# Fitting a nanobody to a Nocardia RNA polymerase subunit

How do you grip a surface where oily side chains sit right beside charged ones? Covering an exposed aromatic ring can pay well, but covering a charge without giving it a partner is costly. Our target, a sequence from the beta subunit of Nocardia DNA-directed RNA polymerase, poses that problem. Its Phe59 and Phe63 lie on a helix, with Asp54, Arg71 and Glu75 in the same site.

The target sequence: MAMVDDTLGAITMPAELAARVRLHMQRQGIRLGPIISHPRSSRWTWLVRPDIPDDVATFARLFRAQIAVARPGGEIALPSPVRRHRGFRCWSQAPADGYRPSGMVVLTAVDACGGLSRRHRC

The starting nanobody: QVQLQESGGGLVQAGGSLRLSCAASAADFSSLDVGWYRQAPGKERAAAAAASSRGLTAAADSVKGRFTISRDNAKNTVYLQMNSLKPEDTAVYYCAAMSLTFDGPLYWGQGTQVTVSS

Here is the predicted structure of the unmutated complex.
Amino acid sequence: MAMVDDTLGAITMPAELAARVRLHMQRQGIRLGPIISHPRSSRWTWLVRPDIPDDVATFARLFRAQIAVARPGGEIALPSPVRRHRGFRCWSQAPADGYRPSGMVVLTAVDACGGLSRRHRC
Amino acid sequence: QVQLQESGGGLVQAGGSLRLSCAASAADFSSLDVGWYRQAPGKERAAAAAASSRGLTAAADSVKGRFTISRDNAKNTVYLQMNSLKPEDTAVYYCAAMSLTFDGPLYWGQGTQVTVSS
Repeated sequence: MAMVDDTLGAITMPAELAARVRLHMQRQGIRLGPIISHPRSSRWTWLVRPDIPDDVATFARLFRAQIAVARPGGEIALPSPVRRHRGFRCWSQAPADGYRPSGMVVLTAVDACGGLSRRHRC
Repeated sequence: QVQLQESGGGLVQAGGSLRLSCAASAADFSSLDVGWYRQAPGKERAAAAAASSRGLTAAADSVKGRFTISRDNAKNTVYLQMNSLKPEDTAVYYCAAMSLTFDGPLYWGQGTQVTVSS
């Protein structure tokens, strides 16, 4: 478990959307940072720098897209470095050097892929 | 680790009202974002209304002003008050909760049917 604070946040989203977001970020030359796969729920979680606004408009868009954001005071379940079981959370993009993209950069990529609106994009 | 059970669905005439309830079994319900999605026949599941763990609420444009979400953290329960119901509101309504602390960060109830007749 890791604690959400001023330097560590998380965004979770459906895996199909996440795959499109990952491809979009790669095409734009944006470093991915660490990404956790949750096979049992078919979701991915980006570890990010926590800069996403906590307001009504943002919340409505996130909830519509089934996106959750970890807020300060929360916890994030990380993959175990010594245990791996089929169906357990694992790194789909392993941490390499402390880099984490801005949460807003990830959400901008989500919007480009149509994840925050009703109209399809990307 | 999170179990959700909906109740309160049923058949109602257009213009009528229903109140849906969702009882949650969770260690820290107050830390969850919770809400309601609905799935009409032949359509994808879509967000209807939501309440964040931090006191924000939101509703889809199609139900804004007619549906009101509320939560009672002492009772681990979220409610959806549905007024001025229309036939277009006919759907299965699912309670949902989001958390980042467990193996499955999104949890669903089994759903409750709401049918609005004209």

Numbering runs sequentially along each chain, with no antibody scheme. Every structure here is a prediction, and every verdict on binding is computed from those structures, not measured.

At the outset, the binder's CDR2 loop lies against target Phe59, its framework Tyr37 meets target Phe63, and CDR3 reaches across the neighboring strands and loops. We compare each mutant with the parent, the best design so far. All edits are in the binder, and I mark the other chain's residues as the target's.

## Arginine in place of Gly35, asparagine in place of Thr101

Gly35, in CDR1, grazes target Phe63, while Thr101, in CDR3, rests on target Met1 and Glu75. This mutant is predicted to bind far worse. Asn101 keeps the same partners. Arg35 now presses on the target ring, but binder Tyr37 loses both its packing and its backbone hydrogen bond there, so the long arginine may be displacing a useful neighbor.

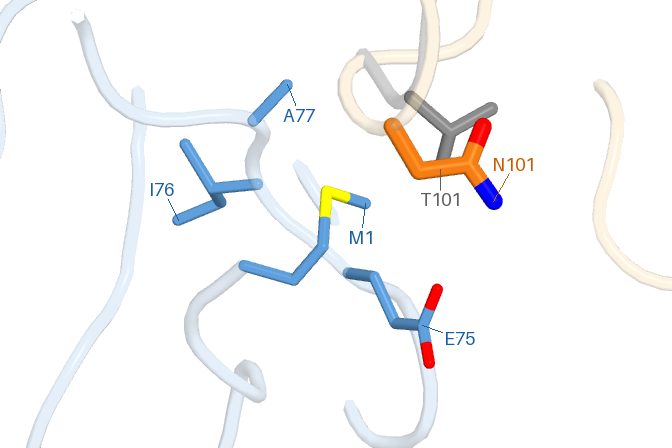
Asparagine in place of Thr101 beside target Met1 and Glu75, with the old side chain gray, the new one orange and target residues blue. Each close-up shows one of several predicted models, with close polar atoms joined by dashes; a bond that most other predictions lack is treated as absent in the text.

## Tyrosine in place of Ala50, glutamate in place of Met98

Ala50, in CDR2, touches both target phenylalanines, and Met98, in CDR3, lies against target Phe63, Gln66 and Ala68. The pair is predicted to impair binding severely. No reliable pose emerges, though a bulky ring in a tight space and a charge on a greasy patch are both plausible causes.

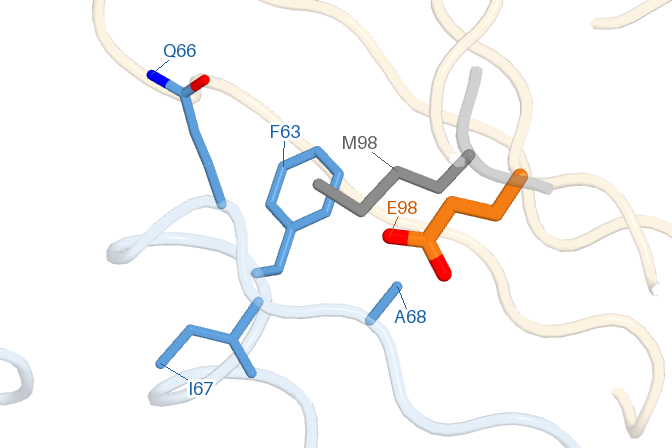
Glutamate in place of Met98, with target Phe63, Gln66 and Ala68.

## Phenylalanine in place of Leu56, threonine in place of Leu100

Leu56, in CDR2, covers target Asp54, Asp55, Val56 and Phe59. Leu100, in CDR3, contacts target Thr12, Val69 and Ala70 and makes a backbone hydrogen bond to target Ala77. Here the prediction is better binding, and this becomes the parent.

Phe56 covers the same residues, perhaps more fully with its flat ring. CDR3 resettles: Thr100 and Thr101 pair their backbones with target Arg71 and Glu75, while binder Asp103 gives up a salt bridge to target Arg89. Either edit could be responsible.

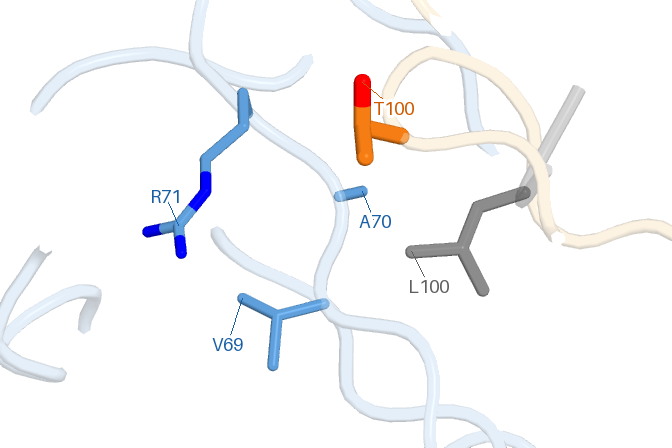
Threonine in place of Leu100 near target Val69, Ala70 and Arg71, with the old binder overlaid on the new pose.

## Asparagine in place of Gly35, leucine in place of Met98

Gly35 skims target Phe63, and Met98 fits against that ring and target residues 66 to 68. The mutant is predicted to bind much worse. The pose shifts, Leu98 finds no stable contact, and binder Tyr37 again loses its hydrogen bond. Both mutants with that loss fill position 35, which suggests crowding there.

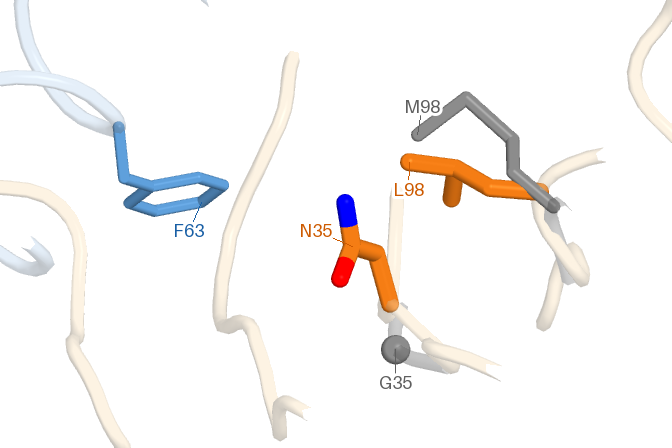
Leucine in place of Met98 and asparagine in place of Gly35 near target Phe63, with the old binder overlaid on the new pose.

## Histidine in place of Arg54, asparagine in place of Ser99, serine in place of Thr100, leucine in place of Asp103

Arg54, in CDR2, forms a salt bridge with target Asp54. In CDR3, Ser99 brushes target Ala68, Thr100 has its backbone bond, and Asp103 hydrogen-bonds to target His38 and the Ala77 backbone. Together the edits are predicted to impair binding. The first three new residues make little or no contact, and Leu103 moves to target Ala10, Ala68 and Ala70. That packing apparently cannot repay the lost polar bonds.

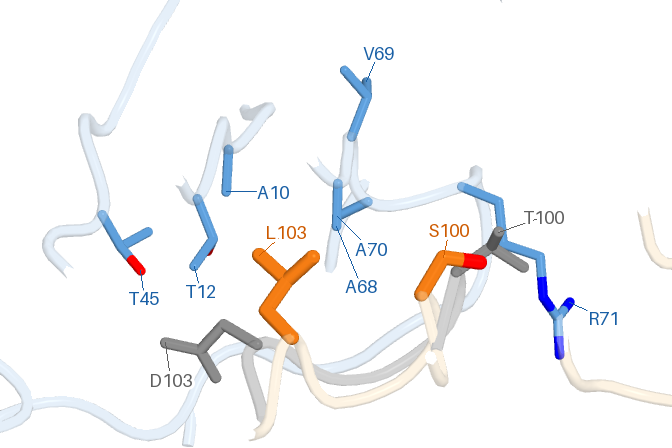
Leucine in place of Asp103 and serine in place of Thr100, with target Ala10, Ala68, Ala70 and Arg71.

## Phenylalanine in place of Asp33, glycine in place of Leu106

Asp33, in CDR1, sits against target Phe59, and Leu106, late in CDR3, against target Gln66. Predicted binding is far worse, and the complex cannot be placed with confidence. The added ring may not fit, or glycine may loosen the loop.

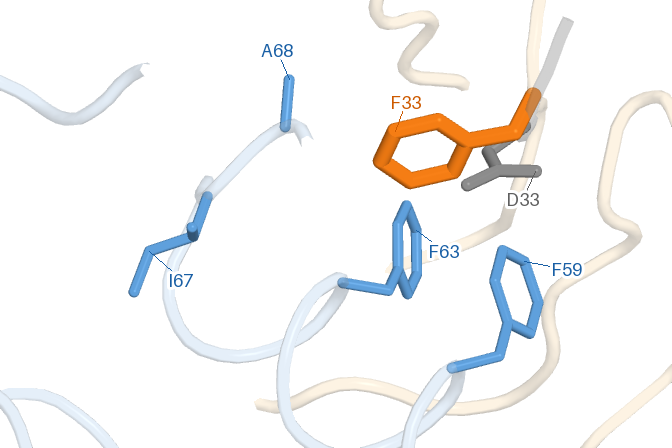
Phenylalanine in place of Asp33, with target Phe59 and Phe63.

## Phenylalanine in place of Thr100, leucine in place of Asp103

Both old residues make hydrogen bonds, Thr100 to target Arg71 and Asp103 to target His38 and Ala77. Replacing them is predicted to impair binding greatly. Phe100 merely leans on target Arg71, Leu103 on target Ala10 and Ala70, and binder Met98 leaves target Phe63. Again, greasy contact seems a poor substitute for those bonds.

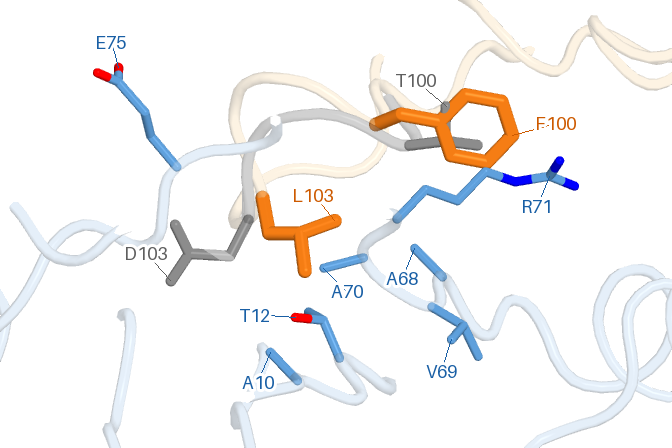
Leucine in place of Asp103 and phenylalanine in place of Thr100, with target Ala10, Ala70 and Arg71.

## Glutamine in place of Phe102, tyrosine in place of Leu106

Phe102, in CDR3, lies on target Met1 and Ala77, and Leu106 meets target Gln66. This mutant is predicted to bind much worse. Tyr106 keeps its partner, but Gln102 makes only glancing contacts and binder Met98 slips off target Phe63. Lost nonpolar packing is a likely cause.

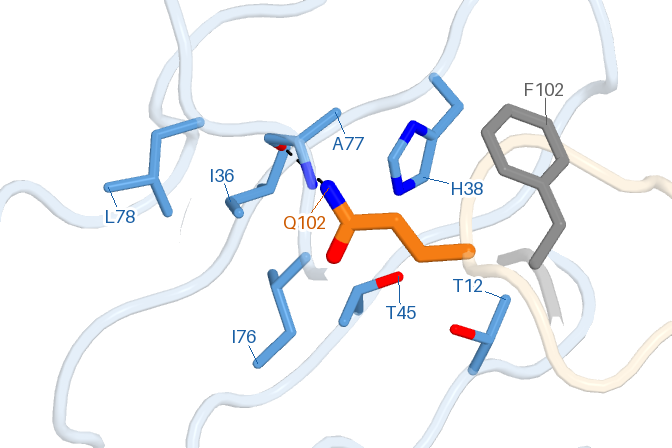
Glutamine in place of Phe102 near target Thr12, Thr45 and Ile76, with the old binder overlaid on the new pose.

## Glycine in place of Phe56, valine in place of Thr57, proline in place of Phe102 and Gly104

Phe56 spans target Asp54 through Val56 and Phe59, and Phe102 contacts target Met1 and Ala77. Thr57 just reaches target Val56, as Gly104 does target Thr12 and Arg43. The set is predicted to impair binding sharply.

Gly56 leaves its patch almost bare, and Val57 adds little. Pro102 meets target Ile76 and Pro104 grazes target Ser41, while the backbone bonds at binder positions 100 and 101 disappear. Stripping the ring from 56 looks costly, though we cannot separate it from the loop changes.

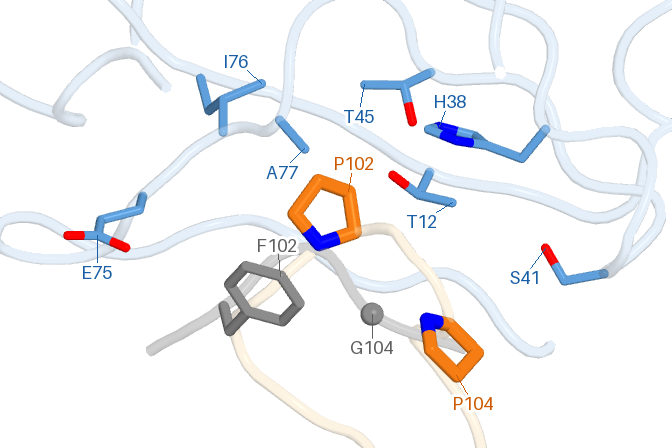
Proline in place of Phe102 and Gly104 near target Ser41 and Ile76, with the old binder overlaid on the new pose.

## Threonine in place of Ser52, glycine in place of Arg54, serine in place of Ala58, tryptophan in place of Phe102

In CDR2, Ser52 and Ala58 flank target Phe59, and Arg54 pairs with target Asp54. Phe102 rests on target Met1 and Ala77. The mutant is predicted to bind far worse. There is no trustworthy pose to explain why, although three edits disturb CDR2 at once.

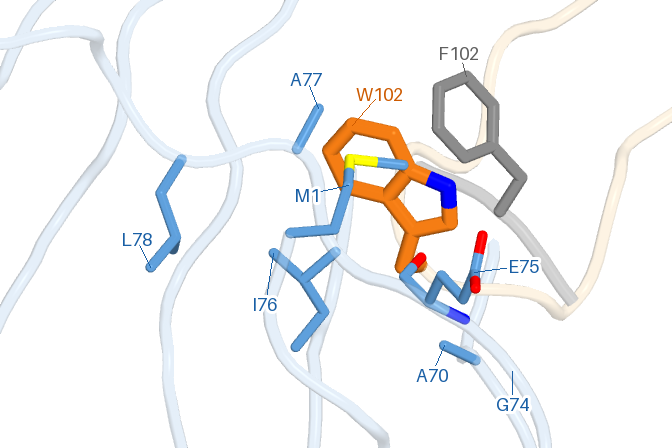
Tryptophan in place of Phe102 near target Met1 and Ala77, with the mutant overlaid on the parent's pose.

## Leucine in place of Gly35 and Phe56, asparagine in place of Asp103, phenylalanine in place of Leu106

Gly35 and Phe56 face target Phe63 and Phe59 respectively, Asp103 bonds to target His38 and Ala77, and Leu106 touches target Gln66. These edits are predicted to impair binding.

Leu56 keeps the same partners, and Phe106 adds target Arg43. Asn103 retains the bond to target Ala77 but loses the one to His38. Leu35 reaches target Phe63 as binder Met98 leaves it, so the two may compete for space.

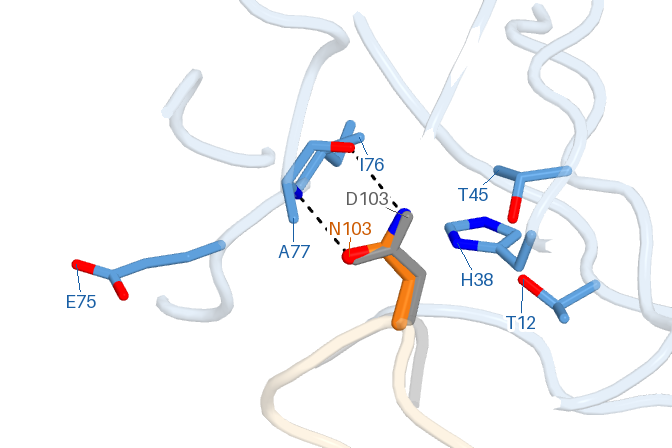
Asparagine in place of Asp103, with target His38, Ile76 and Ala77.

## Histidine in place of Thr101, isoleucine in place of Phe102

Thr101 pairs its backbone with target Glu75, next to Phe102 on target Met1 and Ala77. The result is predicted to bind worse. Ile102 finds target Ala10, Thr45, Ala70 and Ile76, but the backbone bonds at binder positions 100 and 101 are gone. The new packing may pull the loop out of alignment.

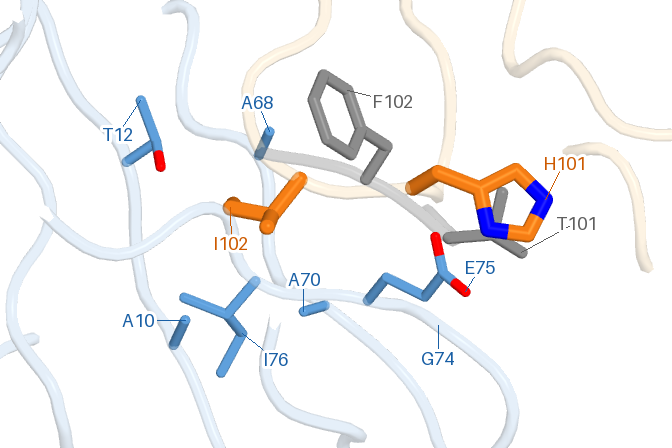
Isoleucine in place of Phe102 and histidine in place of Thr101, with target Ala10, Ala70, Glu75 and Ile76.

## Alanine in place of Ser52, tryptophan in place of Phe102

Ser52 touches target Phe59, and Phe102 touches target Met1 and Ala77. This pair is predicted to impair binding. Both new residues keep the old partners, so the contacts leave the loss unexplained.

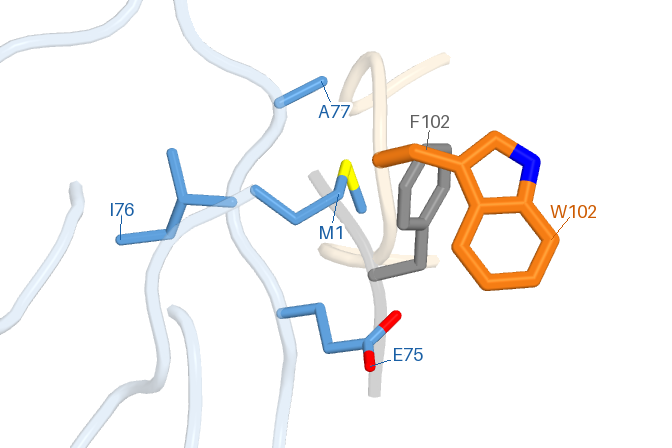
Tryptophan in place of Phe102 near target Met1 and Ala77, with the old binder overlaid on the new pose.

## Asparagine in place of Arg54, serine in place of Pro105

Arg54 has its salt bridge to target Asp54, while Pro105, in CDR3, only skims target Ser41 and Arg43. The mutant is predicted to bind better, and we carry both edits forward.

Asn54 hydrogen-bonds to target Asp54, and Ser105 stays peripheral. Target Arg71 trades its bond with binder Thr100 for a salt bridge with binder Asp33 and a hydrogen bond with binder Ser53. Removing a nearby positive charge may help it settle there, though the serine could also matter by relaxing CDR3.

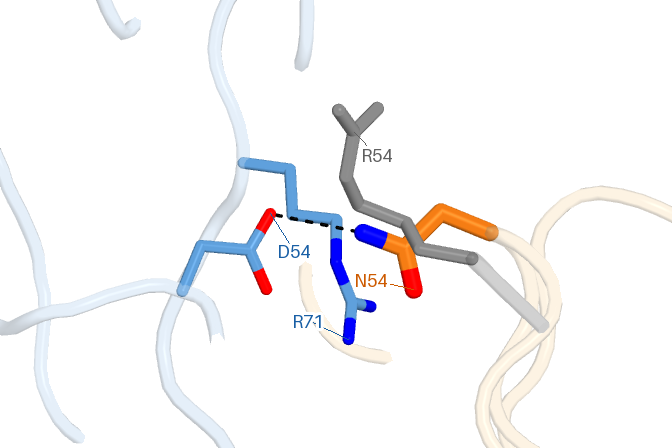
Asparagine in place of Arg54, with target Asp54 and Arg71.

## Leucine in place of Met98, proline in place of Phe102 and Gly104, alanine in place of Leu106

In this parent, Met98 contacts target Phe63 and residues 66 to 68. Phe102 touches target Met1 and pairs its backbone with target Glu75 and Ala77. Gly104 bonds to target Arg43, and Leu106 lies on target Arg43 and Gln66. The combination is predicted to improve binding and becomes the parent.

Leu98 holds target Phe63, and Pro102 keeps the backbone bond to target Ala77. Pro104 nestles against target Thr12, His38 and Arg43 and bonds through its backbone to target Ser41. Ala106 makes little contact, and binder Asp33 and Ser53 release target Arg71.

The prolines may stiffen the loop in a fitting shape. Notice that they and Leu98 all appeared earlier in poorer mutants, so their effect seems to depend on the accompanying edits.

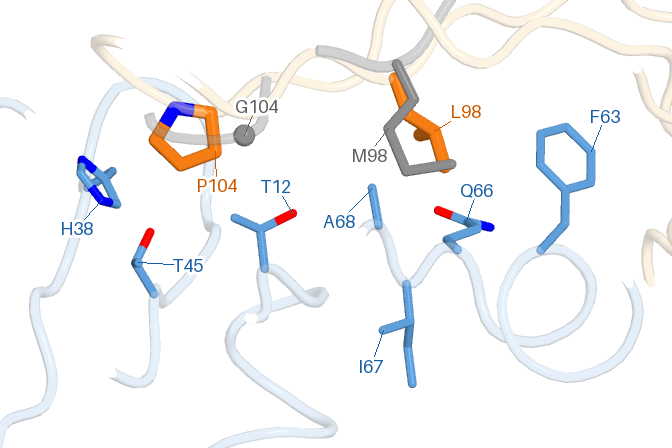
Leucine in place of Met98 and proline in place of Gly104, with target Thr12, His38, Phe63 and Gln66.

## Isoleucine in place of Val34, serine in place of Gly35, arginine in place of Ser99, leucine in place of Ala106

All four old contacts are faint: Val34 and Gly35 with target Phe63, Ser99 with target Thr12, and Ala106 with target Arg43. The mutant is predicted to bind far worse. Leu106 regains target Gln66, but the other three hold no lasting contact, and binder Asp33 and Tyr37 stop packing on target Phe63. Extra bulk probably disturbs the seat for that ring.

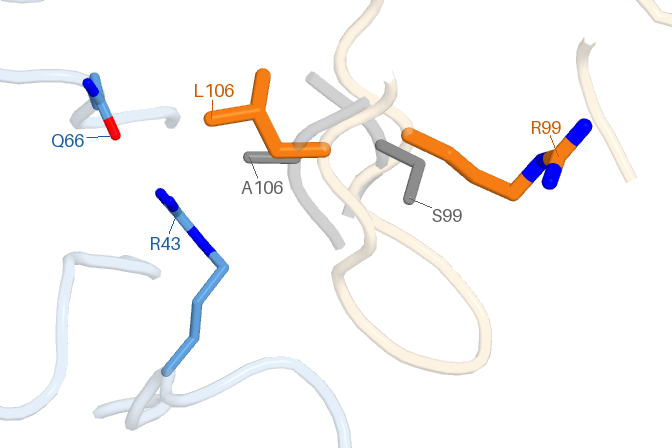
Leucine in place of Ala106 and arginine in place of Ser99, with target Arg43 and Gln66.

## Proline in place of Ala50, tyrosine in place of Ser52, serine in place of Thr100, valine in place of Ser105

Ala50 meets both target phenylalanines, and Ser52 meets target Phe59. Thr100 now rests on target Thr12, Ala68 and Ala70, while Ser105 grazes target Ser41 and Arg43. The edits are predicted to impair binding heavily.

Tyr52 packs against both rings and bonds to their backbones, yet binder Asp33 loses both and Pro50 keeps only target Phe63. Ser100 retains just target Ala70, and Val105 stays marginal. The tyrosine seems to win its contacts at its neighbors' expense.

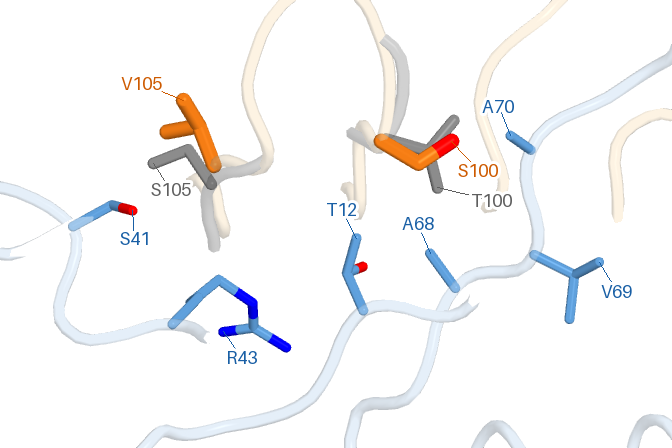
Serine in place of Thr100 and valine in place of Ser105, with target Thr12, Ser41, Arg43 and Ala70.

## Asparagine in place of Ala51, lysine in place of Ser52, histidine in place of Asp103, leucine in place of Pro104

Ala51 and Ser52 sit by target Phe59. Asp103 bonds to target His38 and forms a salt bridge with target Arg89, while Pro104 fits against target Thr12, His38 and Arg43. Predicted binding is much worse, with no dependable pose. Losing the acid and proline while putting a charge beside the target ring could disrupt both ends of the interface.

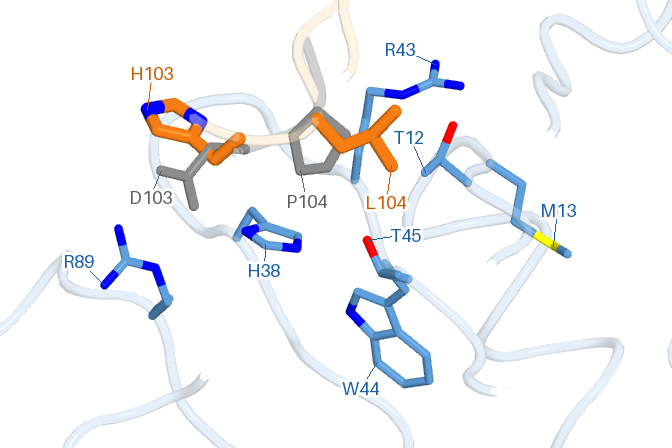
Leucine in place of Pro104 and histidine in place of Asp103 near target His38, Arg43 and Arg89, with the mutant overlaid on the parent's pose.

## Leucine in place of Ala51, tyrosine in place of Ser99

Ala51 lightly touches target Phe59, as Ser99 does target Thr12. This mutant is predicted to bind far worse. Neither larger residue gains a firm contact, while binder Asp33 loses target Phe63 and binder Asp103 loses its bond to target His38. The bulk may distort the loops from within.

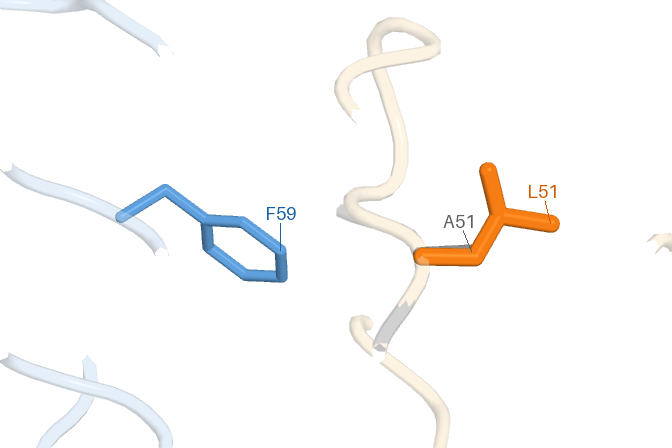
Leucine in place of Ala51, with target Phe59.

## What this target asks of a binder

The best design overall is the parent that gained Leu98, Pro102, Pro104 and Ala106, on top of Asn54, Phe56, Thr100 and Ser105. It is predicted to bind far better than the start, with a confidently modelled interface.

Its sequence: QVQLQESGGGLVQAGGSLRLSCAASAADFSSLDVGWYRQAPGKERAAAAAASSNGFTAAADSVKGRFTISRDNAKNTVYLQMNSLKPEDTAVYYCAALSTTPDPSAYWGQGTQVTVSS

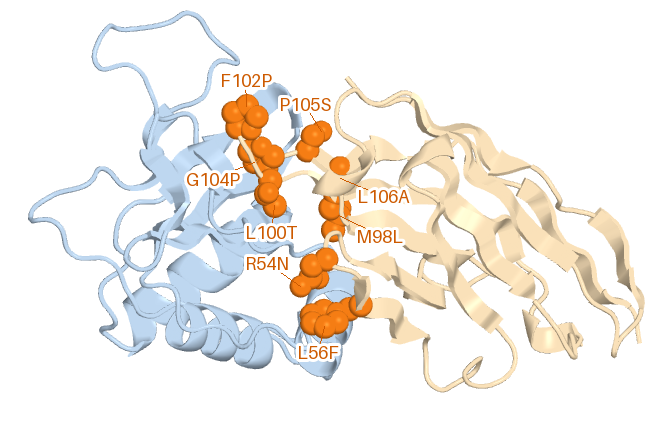
The whole final complex, with the target pale blue, the binder pale orange and side chains that differ from the start as orange spheres.

Because the edits come in groups, advice on any one position is an inference. Around target Phe59 and Phe63, the predictions favor a shallow seat of small binder residues: Gly35, Ala47, Ala50, Ser52 and Ala58, with Asp33 alongside. Larger side chains belong at its rim, with Phe56 over target Phe59, and nonpolar Leu98 and hydrogen-bonding Tyr37 at target Phe63.

At the charged edges, they favor neutral Asn54 beside target Asp54 and Arg71, and acidic Asp103 facing target His38 and Arg89. In CDR3, they favor compact threonines at 100 and 101, a backbone bond to target Ala77, and, in this setting, prolines at 102 and 104.

Avoid filling position 35, enlarging positions 50 to 52 or 99, stripping the side chain from 56, or removing the acid at 103. In these models, a new contact seldom pays when it displaces those already holding the target.